# Side-chain requirements of a nanobody interface with a GreA/GreB family factor

A surface that mixes hydrophobic side chains, acidic groups and exposed backbone poses a double problem: a binder must cover the nonpolar patches without leaving polar groups buried and unpaired. Such a site was examined on a transcription elongation factor of the GreA/GreB family from Prosthecobacter. All structures and binding outcomes were model predictions, from which experiments might differ.

Target sequence: MSKIHYYDRIRLRPLHTTESSEEDDLCIQIVYPQEADAVAGRISSEAPVGQAALHRKEGETITFNAQGQRMRMRIISIEKHGVTA

Starting nanobody: DVQLVESGGGLVQPGGSLRLSCAYSGSTFNIIAMDWYRQAPGKERELVAGISSDIFFPADSTNYADSVKGRFTISRDSAKNTVYLQMNSLKPEDTAVYYCNALRSRGWLVLNYWGQGTQVTVSS

Folding the sequences together gives this model.
């Protein structure tokens, strides 16, 4: 199972105690910092969510600190950039 | 799901200060950035200042229009779900309706949410 690398497109599910759903999913592509464009979903590898997700595998839960709290998200799917595996 | 309420506008003399607030509600996990825009009479709406979410950006990701650099400061208090615009050394040219804007990610869609605006008038 391949790990998340640069230019992969990933779906993340925020984990709440009560009502997580796919409507709350984040879809991002992890890129190098100079290529970041948050409106296009292109998120710097240096951003907290990018750092936490890089090199992780589908199904893993990632954690990071942001907005004054600990955030938890599950990696729901990975779409590999330019490769089938 | 995101609602924005601006406050803090008013009438002030040149050289004075005001602090605008934008309170947001609903889920904040997906907020990419929050911006202040302004629109003066007869002019196009323009970006004044922006602050990026520290989920999607490195810390301290702020930006400013050249016309306000050094005078305006954008900040966020995540505990209060509020973004501020501290406006110092105000000039008549800063007279405008100021709008709060939030960019929210939902899946691959990015949606804009706007507040109602708050009037700032700088006049003798």
């Amino acid at each position: 199972m391949s790990k998340i690398h640069y230019y992969d497109r990933i779906r993340l599910r925020p984990l709440h105690t009560t009502e997580s759903s796919e409507e709350d999913d984040l879809c991002i592509q992890i890129v190098y910092p100079q290529e970041a464009d948050a409106v296009a979903g292109r998120i710097s590898s240096e951003a907290p969510v990018g750092q936490a997700a890089l090199h992780r595998k589908e199904g893993e839960t990632i954690t990071f600190n942001a907005q004054g709290q600990r955030m938890r998200m599950r990696i729901i799917s990975i779409e590999k950039h330019g490769v089938t595996a | 799901d995101v609602q924005l309420v601006e406050s803090g506008g008013g009438l002030v003399q040149p050289g004075g200060s005001l602090r605008l607030s934008c309170a947001y509600s609903g889920s904040t996990f997906n907020i990419i950035a929050m911006d202040w825009y302004r629109q003066a009479p007869g002019k196009e709406r323009e970006l004044v200042a922006g602050i990026s979410s520290d989920i999607f950006f490195p810390a301290d990701s702020t930006n400013y229009a050249d016309s306000v650099k050094g005078r305006f400061t954008i900040s966020r208090d995540s505990a209060k779900n509020t973004v501020y615009l501290q406006m110092n050394s105000l000039k008549p040219e800063d007279t405008a309706v100021y709008y709060c804007n939030a960019l929210r990610s939902r899946g691959w869609l990015v949606l804009n949410y706007w507040g109602q605006g708050t009037q700032v008038t700088v006049s003798s």

Numbering ran sequentially along each chain, not by an antibody scheme, and residues belong to the binder unless assigned to the target. Each variant was built on the current lead, initially the starting nanobody.

## CDR1 and CDR3 contacts

The first edit, I32L, changed a CDR1 residue that rested against target A38. It appeared to lower predicted affinity and was dropped. Leucine only grazed target A38 and V39, suggesting that the position of the side-chain branch mattered.

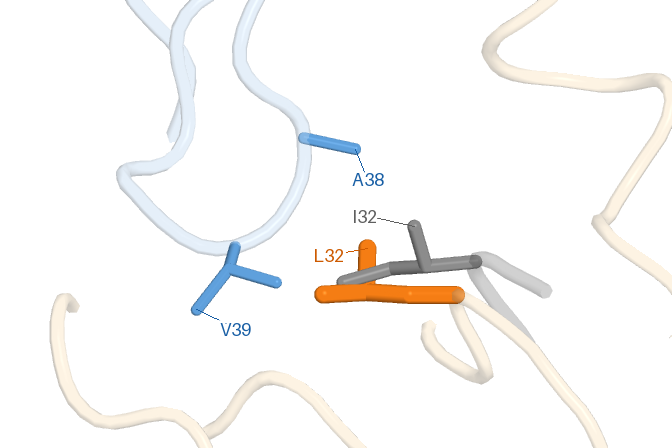
I32L beside target A38 and V39, with the old side chain gray, the new one orange and target residues blue. Only one of the repeated predictions is pictured each time, with dashes for its possible hydrogen bonds; the description keeps to bonds found in a majority of the models.

In F29D+S105L, the original F29 lay against target P14, H16 and M71, while S105 in CDR3 had no steady partner. The model expected binding to rise, and this variant became the current lead. D29 kept those contacts and hydrogen-bonded to target H16, while L105 reached target L26. G107 gained backbone pairing with target C27, although R106 lost its salt bridge to target E23. Either polar bonding or hydrophobic burial could have supplied the gain.

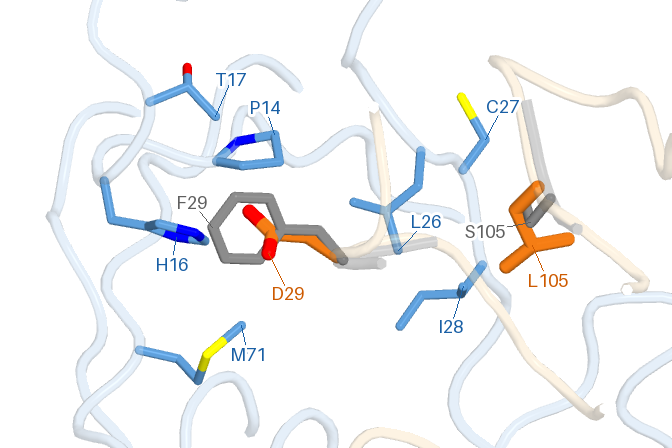
F29D+S105L with target P14, H16, L26 and M71.

I32A shortened the side chain facing target A38. This binder was predicted to be far weaker than the current lead. Alanine made no lasting contact, probably because a methyl group could not span the gap.

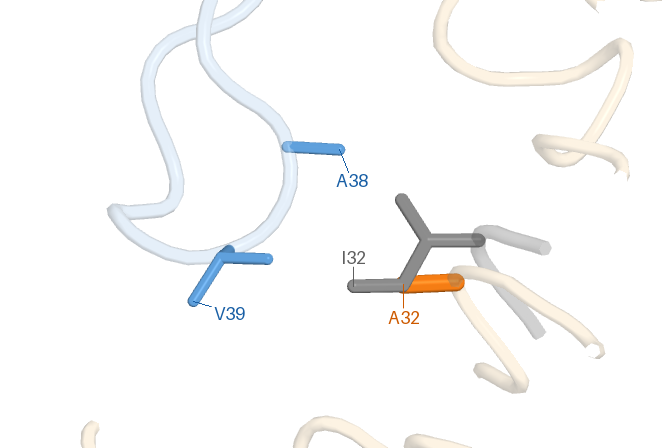
I32A with target A38 and V39.

## CDR2 and the aromatic contacts

I32V+D54K altered the same position along with D54 in CDR2, which touched target A66 and Q67 and hydrogen-bonded to the latter's backbone. With these edits, the binder was expected to rank far below the current lead. No reliable binding arrangement emerged, so contacts could not distinguish the effect of shortening from that of charge reversal.

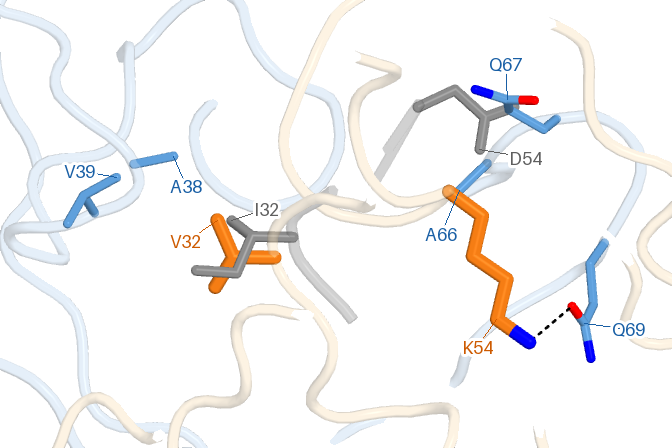
I32V+D54K with target A38, V39, A66 and Q67.

D54G+F57V+W108F replaced D54 together with F57, which met target A38, and W108, which lay across target R9, C27 and I28. Were these edits adopted, the model indicated, the target would be held far more weakly. The complex could not be placed with confidence. All the new residues were smaller, so lost packing was plausible, but none could be singled out.

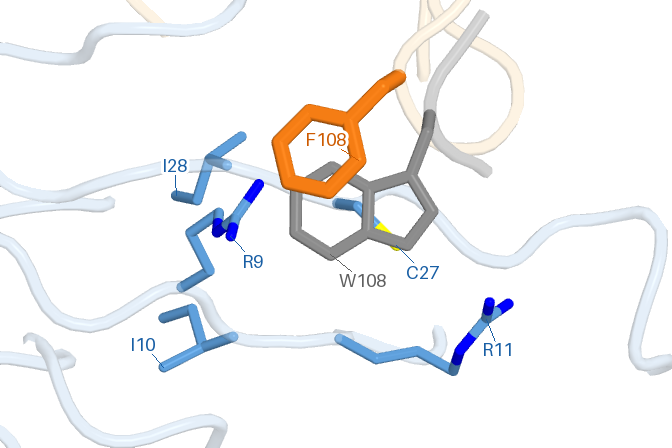
W108F with target R9, C27 and I28.

F56Y+W108N changed that tryptophan and F56, which sat against target L26, I43 and V49. The pair seemed to leave predicted affinity much lower, and the binding geometry was uncertain. A hydroxyl may have been costly among aliphatic side chains, or asparagine may have failed to replace the broad indole ring.

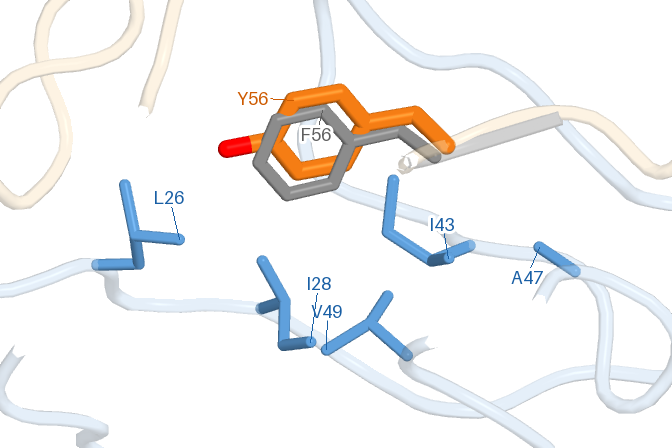
F56Y with target L26, I43 and V49.

In S52L+D54L+V110T, S52 had lacked a steady contact, D54 had engaged target A66 and Q67, and V110 had touched target V39. Binding was expected to rise, and all three edits entered the current lead. L52 remained unengaged, while L54 packed against target Q67 and bonded to it through its own backbone. T110 retained the packing and added a hydrogen bond to the backbone of target V39. S53 and framework R76 also reached target Q67. The added polar contacts may have helped, and an acid at position 54 was evidently dispensable here.

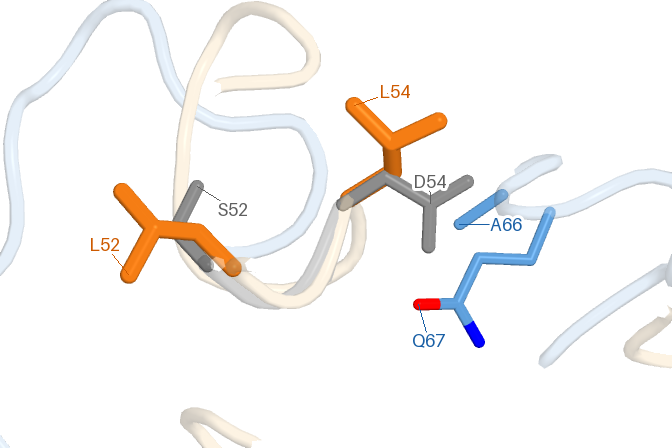
S52L+D54L with target A66 and Q67.

I55A+T110Y replaced the new threonine at target V39 and also I55, which contacted target F64, A66 and M71 and paired its backbone with target V49. The binder was predicted to rank far below the current lead. No dependable complex was obtained, leaving a cavity at position 55 and crowding at 110 as untested explanations.

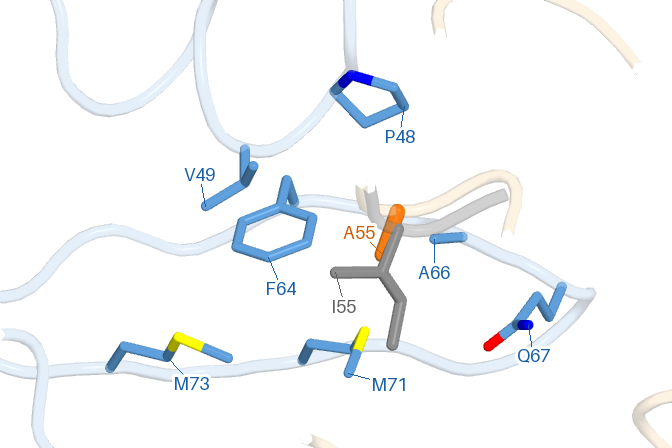
I55A with target V49, F64, A66 and M71.

W108F, now alone, exchanged the CDR3 ring covering target R9, C27 and I28. Had it been adopted, the predicted hold on the target would have been much weaker. Phenylalanine retained only target C27, implying that the reach of the indole mattered beyond aromatic character.

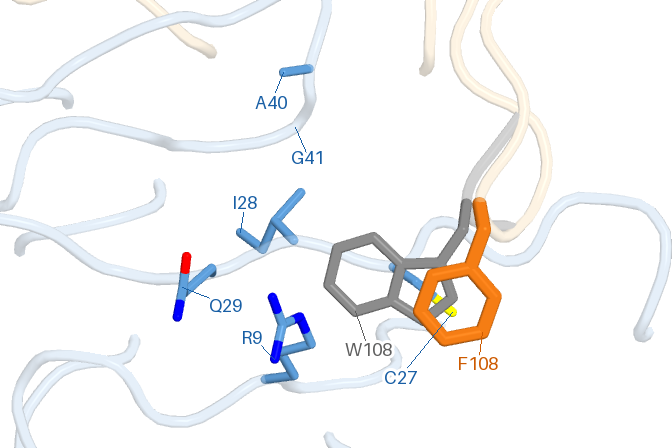
W108F with target R9, C27, I28 and Q29.

## Around target A38, V39 and the acidic segment

I32L+R104Q changed I32, by then touching target A38 and V39, and R104, which formed a salt bridge with target D24 and bonded to the backbone of target E23. Predicted affinity appeared lower. Leucine kept its neighbours, but glutamine had no steady partner, and S27 lost its hydrogen bond to target D24. Removing a positive charge beside acidic residues may have hurt, although I32L had already been unfavorable alone.

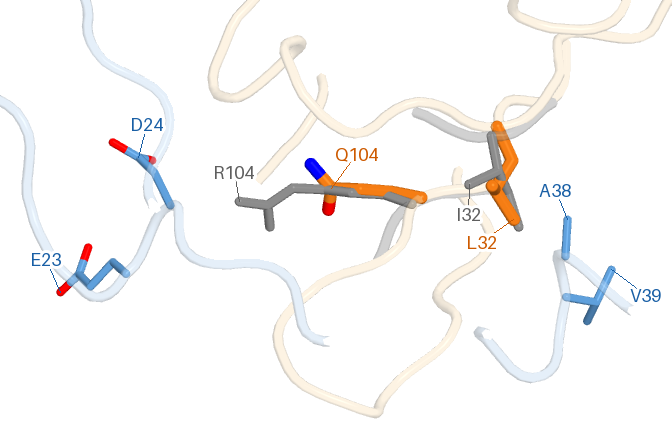
I32L+R104Q with target E23, D24, A38 and V39.

I32F+F57Y enlarged two residues that shared target A38. For this pair, the model expected binding to fall. Both kept their partners, but T110 no longer packed against target V39. Local crowding was possible, though the contacts explained little.

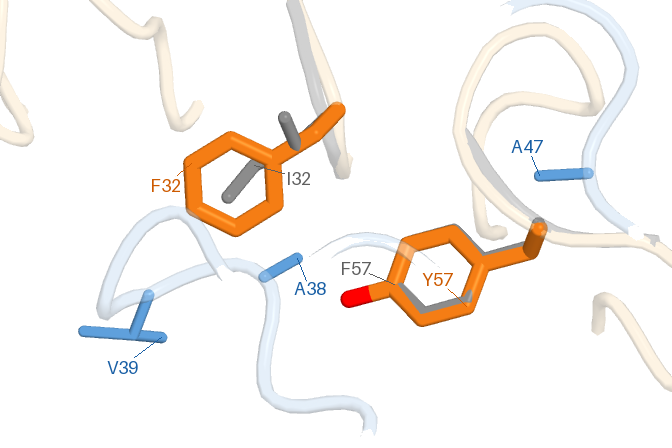
I32F+F57Y with target A38, V39 and A47.

I55M+G107R+T110S altered I55 beside target F64, A66 and M71, T110 at target V39, and G107, whose backbone paired with target D25 and C27. The resulting binder was computed to be far weaker than the current lead. Methionine traded target A66 and M71 for packing against target V49 and M73, and serine preserved threonine's contacts. Arginine merely brushed the target, without backbone pairing. Glycine's conformational freedom may have enabled that pairing, but its role was not isolated.

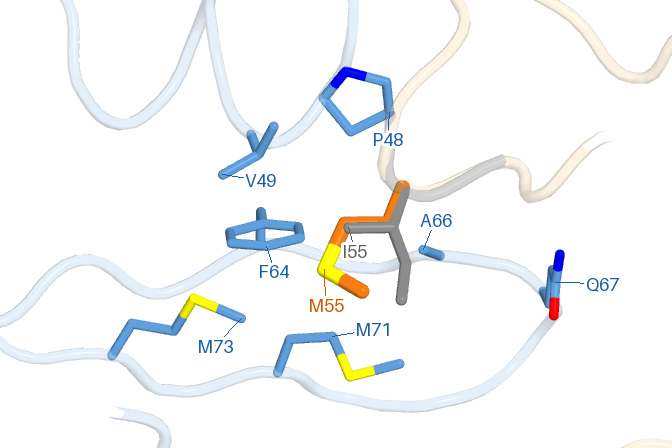
I55M with target V49, F64, A66, M71 and M73.

## Polar contacts across the loops

N30S shortened a CDR1 residue that touched target L26 and hydrogen-bonded to the backbone of target D24. With it adopted, the target was predicted to be held more tightly, and this variant became the current lead. Serine kept only the contact with target L26, and R104 lost its salt bridge to target D24. These changes did not explain the improvement.

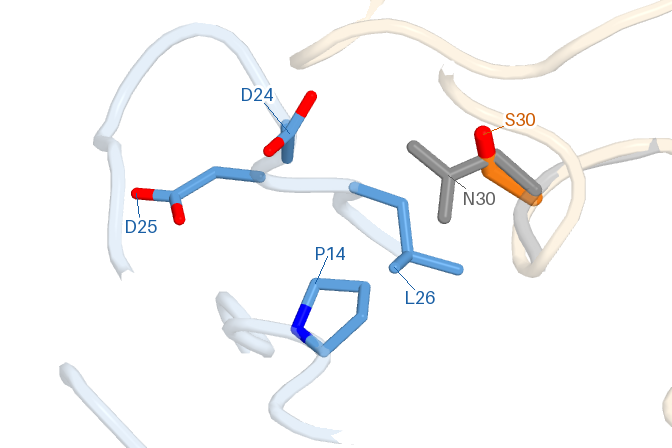
N30S with target D24, D25 and L26.

D29E lengthened the acid then resting on target P14 and M71. It seemed to leave predicted affinity about where it was, so D29 stayed. Glutamate kept that packing and added a hydrogen bond to target H16, perhaps offset by the cost of ordering a longer side chain.

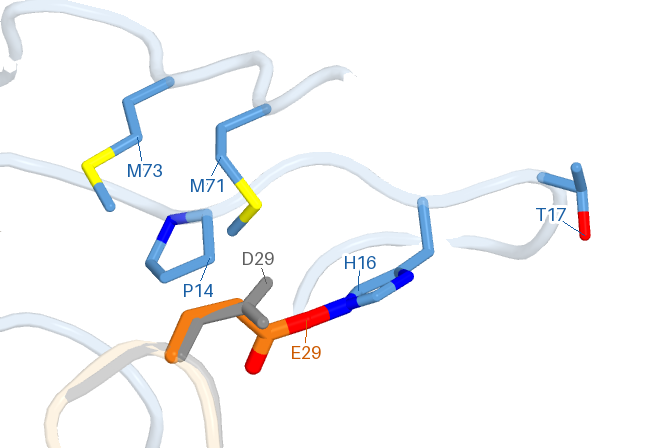
D29E with target P14, H16 and M71.

S53R+I55H replaced S53, hydrogen-bonded to target Q67, and I55, nestled among target V49, F64, A66 and M71. The model expected binding roughly to hold, and neither edit was kept. Arginine lay against target M71. Histidine preserved backbone pairing with target V49 and much of the packing, and bonded to the backbones of target A66 and Q69. These gains may have balanced the loss of the serine's bond and of F56's contact with target I43.

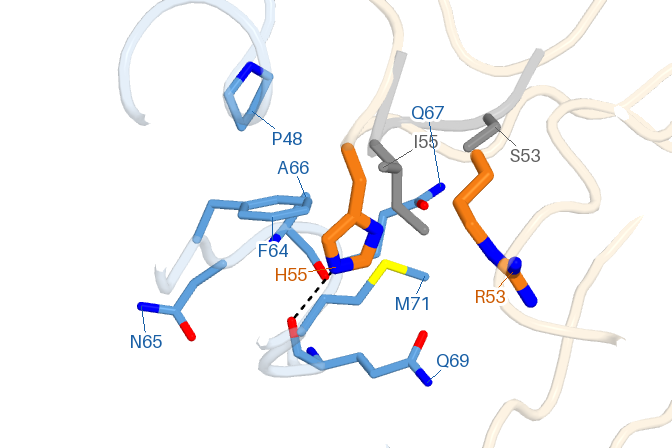
S53R+I55H with target F64, A66, Q67, Q69 and M71.

In G26N+R104N+T110S, G26 had no steady partner, while R104 and T110 bonded to the backbones of target E23 and V39, respectively. The binder was expected to rank below the current lead. N26 stayed unengaged and S110 kept threonine's contacts, whereas N104 lost target E23. That loss was a plausible contributor, although R106 took up a similar bond.

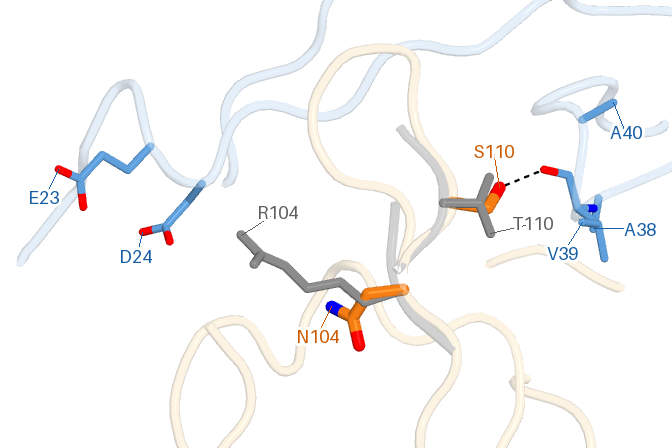
R104N+T110S with target E23, D24 and V39.

## The assembled interface

The best design carried F29D+N30S+S52L+D54L+S105L+V110T. It was predicted to bind far better than the starting nanobody, through a confidently modelled interface.

Final sequence: DVQLVESGGGLVQPGGSLRLSCAYSGSTDSIIAMDWYRQAPGKERELVAGILSLIFFPADSTNYADSVKGRFTISRDSAKNTVYLQMNSLKPEDTAVYYCNALRLRGWLTLNYWGQGTQVTVSS

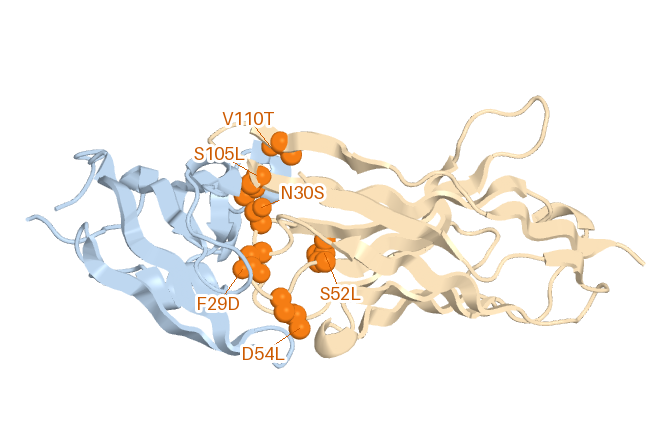
The final complex, with the target pale blue, the binder pale orange and side chains differing from the start as orange spheres.

The predictions most clearly favored isoleucine at position 32, against target A38 and V39, and tryptophan at 108, across target R9, C27 and I28. Serine also outperformed asparagine at 30. Combined edits gave less direct support to phenylalanines at 56 and 57, leucine at 105 beside target L26, and a residue at 55 that filled the space by target F64, A66 and M71, as isoleucine or histidine did.

Around this core, the favored designs had an acid at 29, leucine at 54 against target Q67, arginine at 104 near the acidic segment, and glycine at 107 and threonine at 110 bonding to target backbone. The predictions argued against shrinking or reshaping residues 32 and 108 and, more tentatively, against bulk at 107 or 110 and loss of the charge at 104.